Designing a nanobody against an Aliivibrio DUF3024 protein

The target is a DUF3024 domain-containing protein from Aliivibrio, possibly a single domain of it.

Target sequence: MAFSEFELKRYGKVIEDFLVVHRPPIELRVQVDISYRIDGQSIEIFELRPVWNDPTKITECSIAKATYVKSKNEWKIYWMKSDFKWHSYEPVQSVKELSSFTETVAADEYSCFWG

The site spans the helix and loop residues from V20 to V32, a strand and loop region around E47 to W52, and the tail from A106 to G115. The binder is a 118-residue nanobody, numbered sequentially along its chain.

Starting nanobody: EVQLVESGGGLVQAGGSLRLSCAASGSIFFFYYQRWYRQAPGKQRELVASIIFNGYAYYVDSVKGRFTISRDNAENTLYLQMNSLKPEDTAVYYCWDRGYGYGWTAYWGQGTQVTVSS

Backbone model:
Amino acid sequence: MAFSEFELKRYGKVIEDFLVVHRPPIELRVQVDISYRIDGQSIEIFELRPVWNDPTKITECSIAKATYVKSKNEWKIYWMKSDFKWHSYEPVQSVKELSSFTETVAADEYSCFWG
Amino acid sequence: EVQLVESGGGLVQAGGSLRLSCAASGSIFFFYYQRWYRQAPGKQRELVASIIFNGYAYYVDSVKGRFTISRDNAENTLYLQMNSLKPEDTAVYYCWDRGYGYGWTAYWGQGTQVTVSS
Repeated sequence: MAFSEFELKRYGKVIEDFLVVHRPPIELRVQVDISYRIDGQSIEIFELRPVWNDPTKITECSIAKATYVKSKNEWKIYWMKSDFKWHSYEPVQSVKELSSFTETVAADEYSCFWG
Repeated sequence: EVQLVESGGGLVQAGGSLRLSCAASGSIFFFYYQRWYRQAPGKQRELVASIIFNGYAYYVDSVKGRFTISRDNAENTLYLQMNSLKPEDTAVYYCWDRGYGYGWTAYWGQGTQVTVSS
């Protein structure tokens, strides 16, 4: 199941507003950048960095994911642990608004998302 | 190799002020995301404040209005101004920087002791 065109625009705006504040300055983006993707009913935030032995290649480091749960009209929050698996974010397992997800990721009160 | 070095800690009376500094070594100082953490005896290390390149800052509730995080890009230095200090602020304070380039791990300072006497 995928988001509608309206939902994509609405949710994209929320994430783009987060990125406006939190992306590194333009001159640093070749060394580290932040982006997102929408996959099904999930929105993932990740870092982009060059590969050690080939700076023309970029790797992604998963930071946070929000998955929309239609039956509950809420967003479940996940983070990427060192085992490279998505885990529920225990301090705030779900939020009603996507903007609450981006605020949670920005605050990172328990040093889970950004280390 | 980047090293973070904190300074400005010490002993201060309750109600007093201290300014912590964190300097990064190396040829380039363009860290986009910095934080101060603290660790009191017997407690877990906790976030105090964070700042991104454009000056947007976040503070935990216990220090909001008393502490100010700032950075000086020209001097390659991160600051924590701590006013109206309380005994509960006694801790080792650490600066933190989100690494850049091909590394995924952040950089931590060695820590500076802040002791607030009543």

Every structure and binding effect here is computed, and none is measured. Each mutant is made from the current lead, the best design so far, and compared with it.

Problem: Nanobody Y102, in CDR3, rests against target W52. Assuming the Y102→G mutant were built, would it be expected to beat the current lead?

Solution: Probably not; it would fall far short. No reliable pose emerges. Glycine removes the aromatic contact and probably loosens the loop.

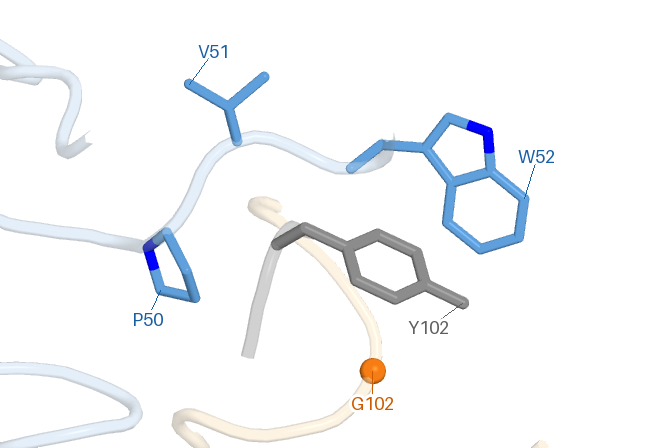
Y102→G overlaid on the lead's pose, with the old side chain gray, the new residue orange and target P50, V51 and W52 blue. Dashes in these pictures mark polar contacts in a single prediction; the text goes by what most predictions agree on, which may be fewer bonds.

Problem: Nanobody Y100, in CDR3, touches target Q31 and V32. If Y100→I were made, would predicted binding suffer?

Solution: No, it would hold steady, and the lead stays. Isoleucine reaches the same residues, suggesting that a nonpolar side chain suffices.

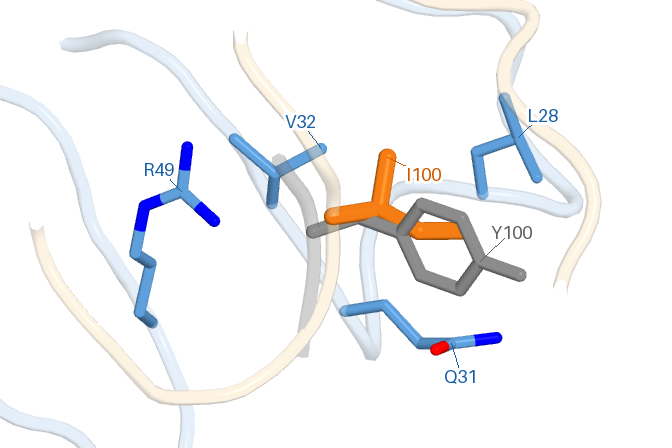
Y100→I beside target L28, Q31, V32 and R49.

Problem: The backbone of nanobody G101, in CDR3, hydrogen-bonds to target R49 and the backbone of target Q31. Is G101→R predicted to be a stronger binder?

Solution: No, much weaker, with no dependable pose. Arginine may crowd this close backbone approach and bring positive charge near target R49.

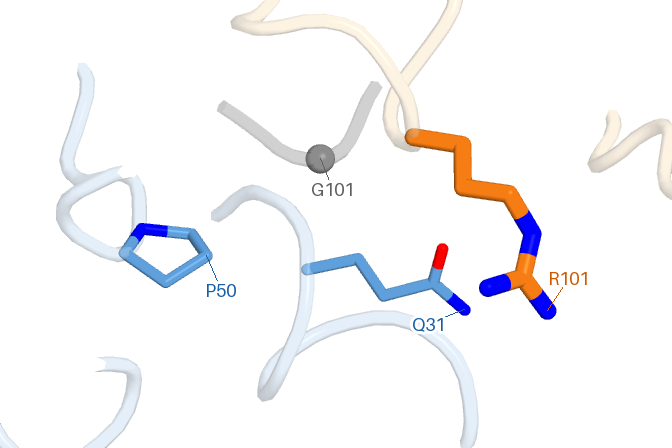
G101→R overlaid on the lead's pose, near target Q31 and P50.

Problem: Nanobody Y32, in CDR1, lies against target P24 and V32 and hydrogen-bonds to target E47. Say whether Y32→N raises predicted binding.

Solution: It doesn't; it lowers it, and the pose becomes uncertain. Asparagine is probably too small and polar to cover this nonpolar patch.

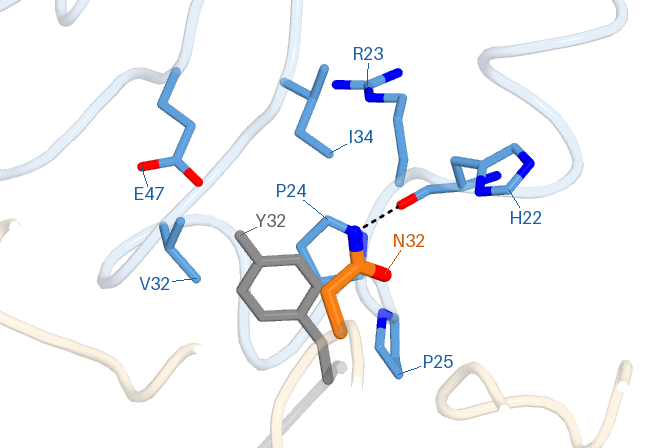
Y32→N among target P24, V32, I34 and E47.

Problem: Nanobody F30, in CDR1, contacts target L28. Does F30→W show enhanced predicted affinity?

Solution: No, diminished. The larger ring may fit poorly, but without a trustworthy pose the cause is unclear.

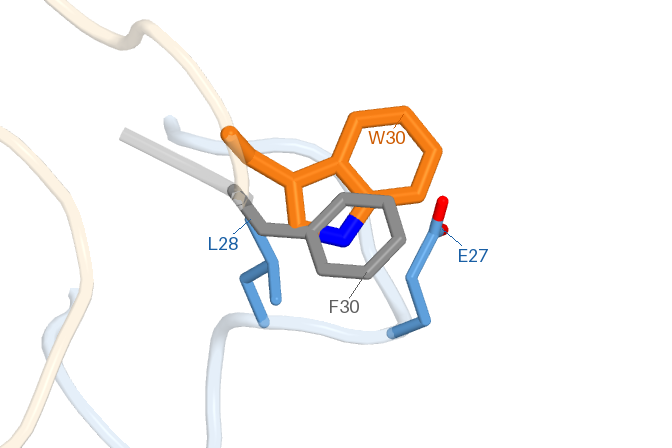
F30→W beside target E27 and L28.

Problem: Nanobody Y32 still meets target P24, V32 and E47. Assuming Y32→W were built, would it be expected to beat the current lead?

Solution: Most likely, yes, and it becomes the lead. Tryptophan gives up the bond to target E47 but hydrogen-bonds to the backbone of target H22 and adds contact with R23, P25 and I34. Together with the asparagine result, this suggests a pocket that rewards a broad ring.

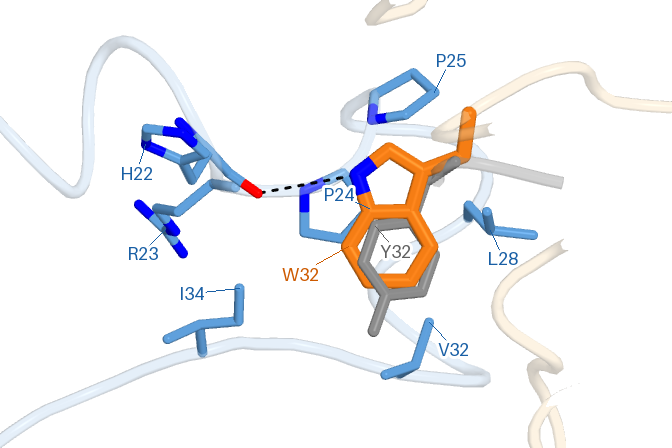
Y32→W among target H22, R23, P24, P25, V32 and I34.

Problem: Nanobody F53, in CDR2, sits on target P24 and P25. If F53→W were made, would predicted binding suffer?

Solution: No, it would actually improve, so W53 is carried forward. It keeps both prolines and hydrogen-bonds to the backbone of target R23. The ring NH, which phenylalanine lacks, plausibly explains the gain.

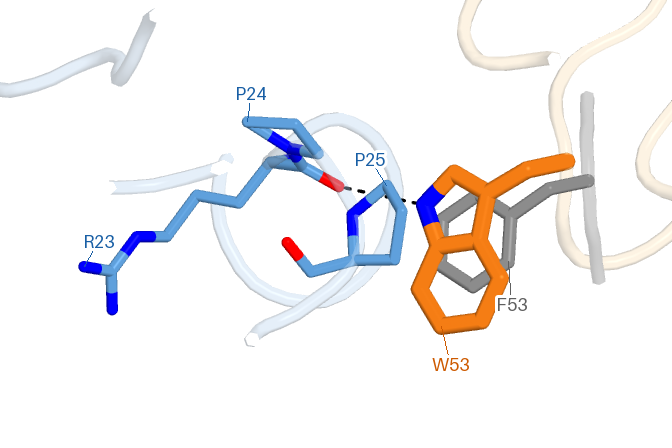
F53→W beside target R23, P24 and P25.

Problem: Nanobody Y100 now touches target L28 as well as Q31 and V32. Is Y100→I predicted to bind more strongly than this lead?

Solution: No, equivalently, and tyrosine stays. Isoleucine holds target Q31 and V32 but loses L28, a contact that seems dispensable.

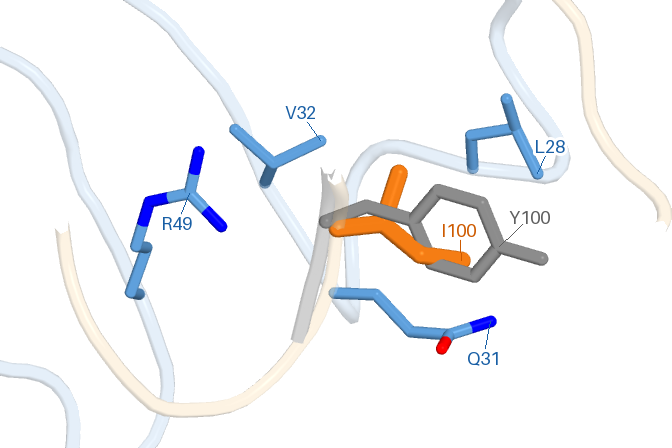
Y100→I near target L28, Q31, V32 and R49.

Problem: The same nanobody Y100 covers target L28, Q31 and V32. Say whether Y100→Q raises predicted binding.

Solution: It doesn't; it lowers it. Glutamine only grazes target Q31, V32 and R49. Since isoleucine is tolerated, nonpolar packing probably matters more than aromaticity here.

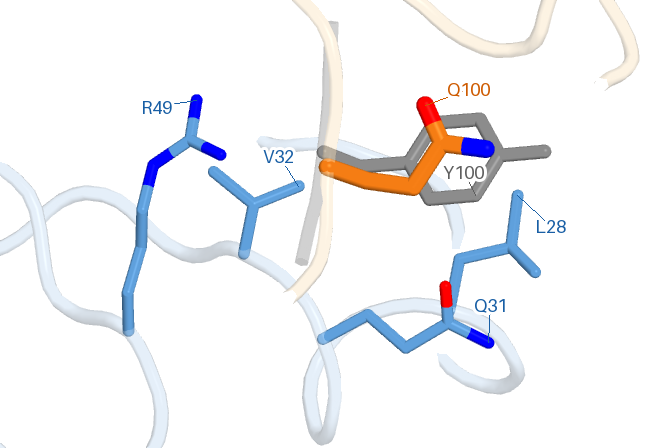
Y100→Q near target L28, Q31, V32 and R49.

Problem: Nanobody Y102 leans on target W52. Does Y102→L show enhanced predicted affinity?

Solution: No, diminished. Leucine touches target P50 and W52, but nanobody G101 loses its backbone bond to target Q31. Leucine seems to replace the ring only partly, though it costs less than glycine did.

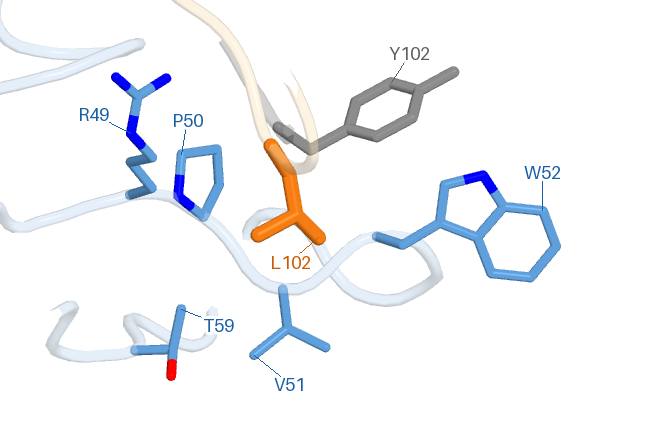
Y102→L beside target R49, P50, V51 and W52.

Problem: Nanobody F31, in CDR1, just brushes target P25. Assuming F31→Y were built, would it be expected to beat the current lead?

Solution: Probably not; they'd be even, and the edit is dropped. Tyrosine reaches target L28 while nanobody F30 loses it, so the changes may cancel.

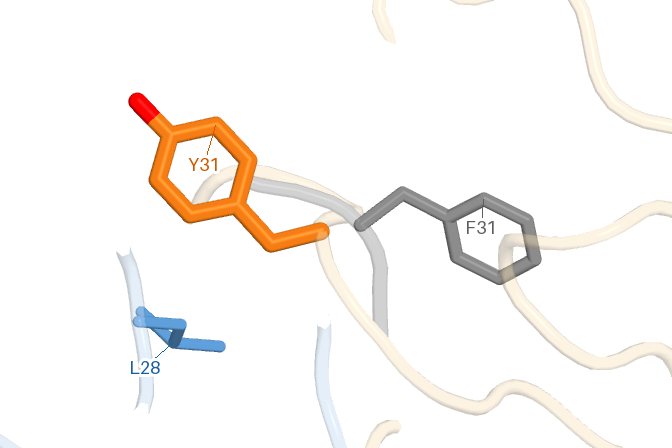
F31→Y beside target L28.

Problem: Nanobody W104, in CDR3, lies across target R49, T59, E60 and C61. If W104→L were made, would predicted binding suffer?

Solution: No, it would hold steady, leaving the lead unchanged. Leucine hardly reaches target R49, and nanobody G103 loses its bond to that residue, while nanobody T105 moves against it. The tryptophan's broad contact apparently contributes little.

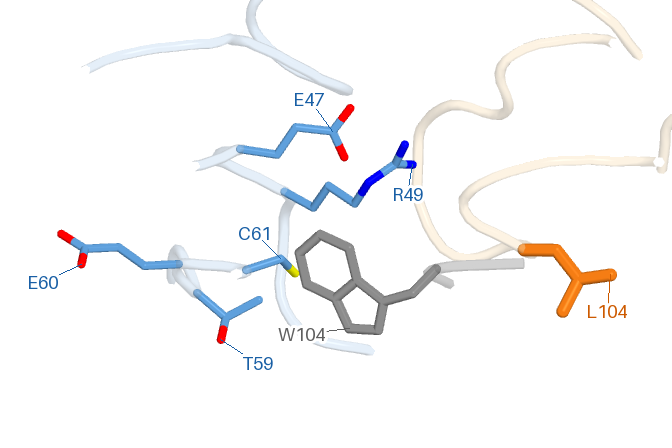
W104→L near target E47, R49, T59, E60 and C61.

Problem: Nanobody R35, in CDR1, forms a salt bridge with target D108, and nanobody Y102 contacts target W52. Is R35→G + Y102→N predicted to be a stronger binder?

Solution: No, far weaker, with no reliable pose. Both the charge pair and the ring are removed, and their separate costs cannot be told apart.

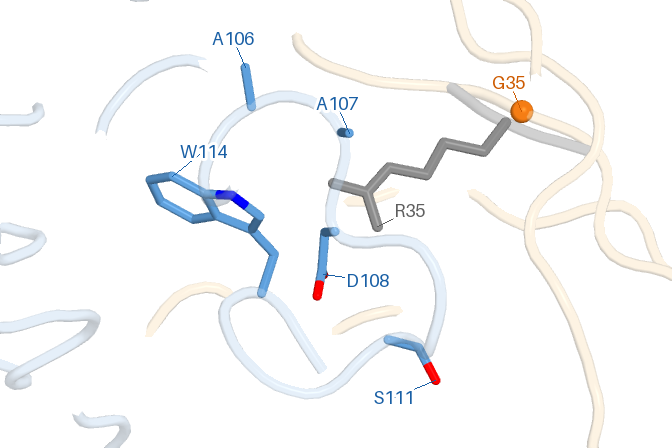
R35→G overlaid on the lead's pose, near target D108, S111 and W114.

Problem: Nanobody R35 pairs with target D108, and the backbone of nanobody G99, in CDR3, hydrogen-bonds to target R49. Say whether R35→Q + G99→A raises predicted binding.

Solution: It doesn't; it lowers it sharply and leaves the pose unresolved. Glutamine cannot form the salt bridge, and alanine may strain the loop. Either could be responsible.

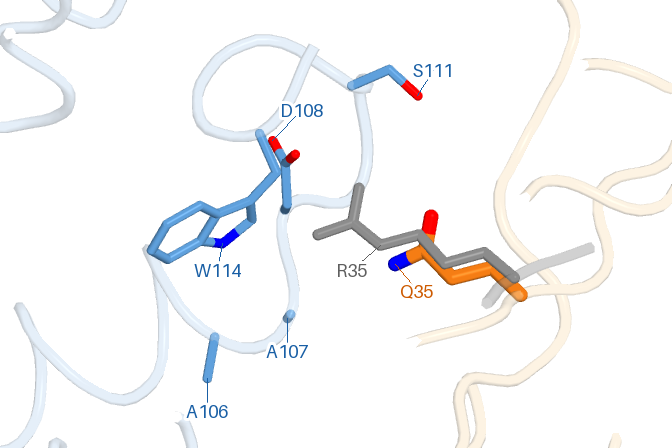
R35→Q near target D108, S111 and W114.

Problem: Nanobody A106, in CDR3, makes only glancing contact with target W114 and G115. Does A106→I show enhanced predicted affinity?

Solution: Yes, enhanced, and this mutant becomes the lead. Isoleucine settles against target G115. Nanobody R35 and framework Y37 gain hydrogen bonds to that residue's backbone, and Y37 also bonds to target S111, although contacts with target A107, D108 and Y110 are lost. The added bulk may seat the target's tail better.

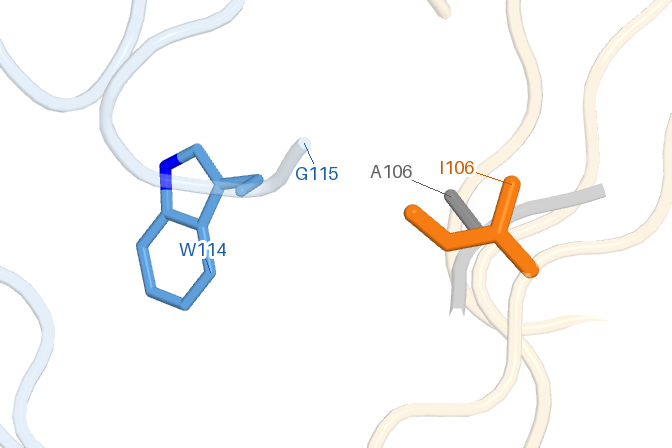
A106→I beside target W114 and G115.

Problem: Nanobody Y58, in CDR2, has no consistent target contact. Assuming Y58→K were built, would it be expected to beat the current lead?

Solution: Probably not; it would fall far short, with no dependable pose. The contacts do not explain this, though the ring might support neighboring nanobody residues.

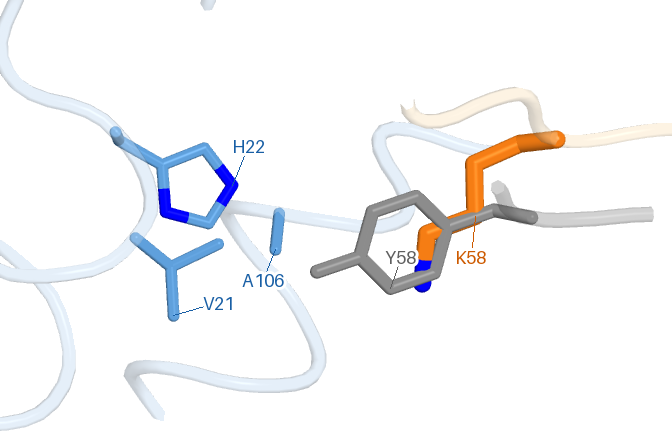
Y58→K near target V21, H22 and A106.

Problem: Nanobody Y102 now rests on target P50 and W52. If Y102→Q were made, would predicted binding suffer?

Solution: Yes, severely. Glutamine finds no lasting contact, and nanobody Y33, R35 and Y37 lose interactions with target W114, G115 and S111, respectively, despite some new contacts elsewhere. Like the glycine and leucine results, this suggests that the aromatic ring anchors CDR3.

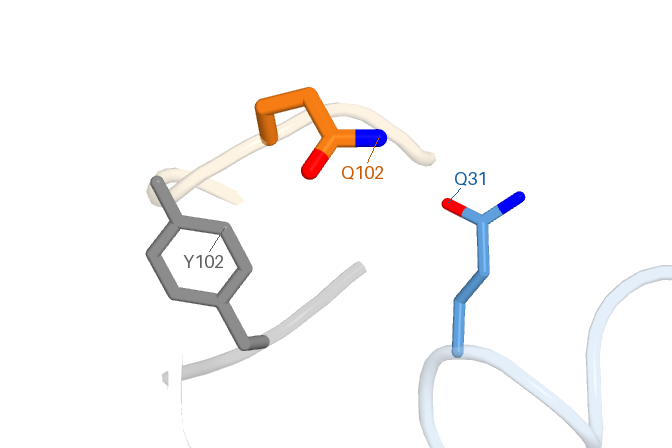
Y102→Q with the old binder overlaid on the new pose, near target Q31.

Problem: Nanobody N54, in CDR2, hydrogen-bonds to the backbone of target V21, while nanobody Y102 covers target P50 and W52. Is N54→G + Y102→I predicted to be a stronger binder?

Solution: No, far weaker, and no pose can be trusted. Losing the ring again is a plausible cause, but the share due to N54→G is unknown.

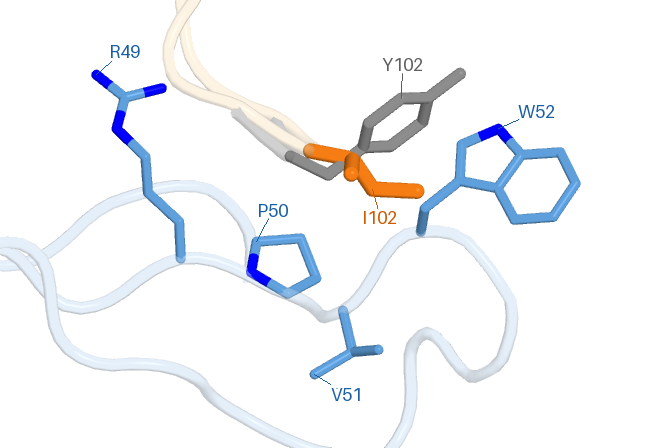
Y102→I overlaid on the lead's pose, beside target R49, P50, V51 and W52.

Problem: Nanobody F31 skims target P25, and nanobody W104 now contacts target I63 and W114. Say whether F31→K + W104→L raises predicted binding.

Solution: It does, and both edits are kept. Lysine only grazes target P25 and L28, and leucine has no stable contact. Elsewhere, nanobody W32 gains target R23 and E47, and nanobody Y58 hydrogen-bonds to target E109, while nanobody F30 and W96 lose contacts. The benefit may come from this resettling. W104→L alone was neutral on an earlier lead, but neither edit is isolated on this one.

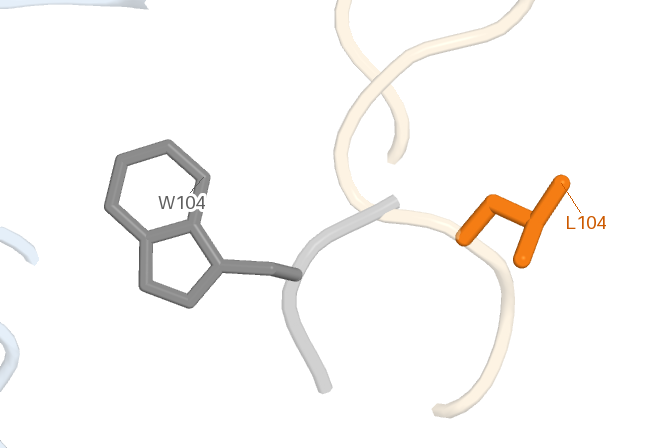
W104→L with the old binder overlaid on the new pose, where no target residue is close enough to draw.

The best design carries F31→K + Y32→W + F53→W + W104→L + A106→I. It is predicted to bind far better than the starting nanobody, with a confidently modelled interface.

Final nanobody: EVQLVESGGGLVQAGGSLRLSCAASGSIFFKWYQRWYRQAPGKQRELVASIIWNGYAYYVDSVKGRFTISRDNAENTLYLQMNSLKPEDTAVYYCWDRGYGYGLTIYWGQGTQVTVSS

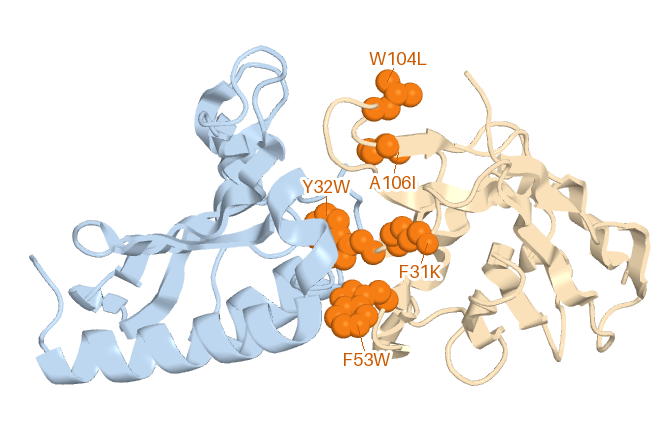
The final complex, with the target pale blue, the nanobody pale orange and side chains changed from the start as orange spheres.

Against this target, the predictions favor tryptophan at nanobody positions 32 and 53, covering the region around target P24 and hydrogen-bonding to the nearby backbone. They favor tyrosine at nanobody 102 against target P50 to W52, nonpolar bulk at 100 against target Q31 and V32, and isoleucine at 106 against target G115. Nanobody 104 needs no large ring, and 31 accepts lysine when paired with leucine at 104.

The predictions also favor keeping nanobody G101 and Y58, and not enlarging F30. Nanobody R35, which pairs with target D108, seems worth retaining along with N54 and G99, though these were changed only in pairs. Nanobody R98, salt-bridged to target E47, and Y37, bonded to the target's tail, are part of the modelled interface but remain untested. The edits to avoid are asparagine at nanobody 32, glutamine at 100, arginine at 101, lysine at 58 and, most consistently, removal of the ring at 102.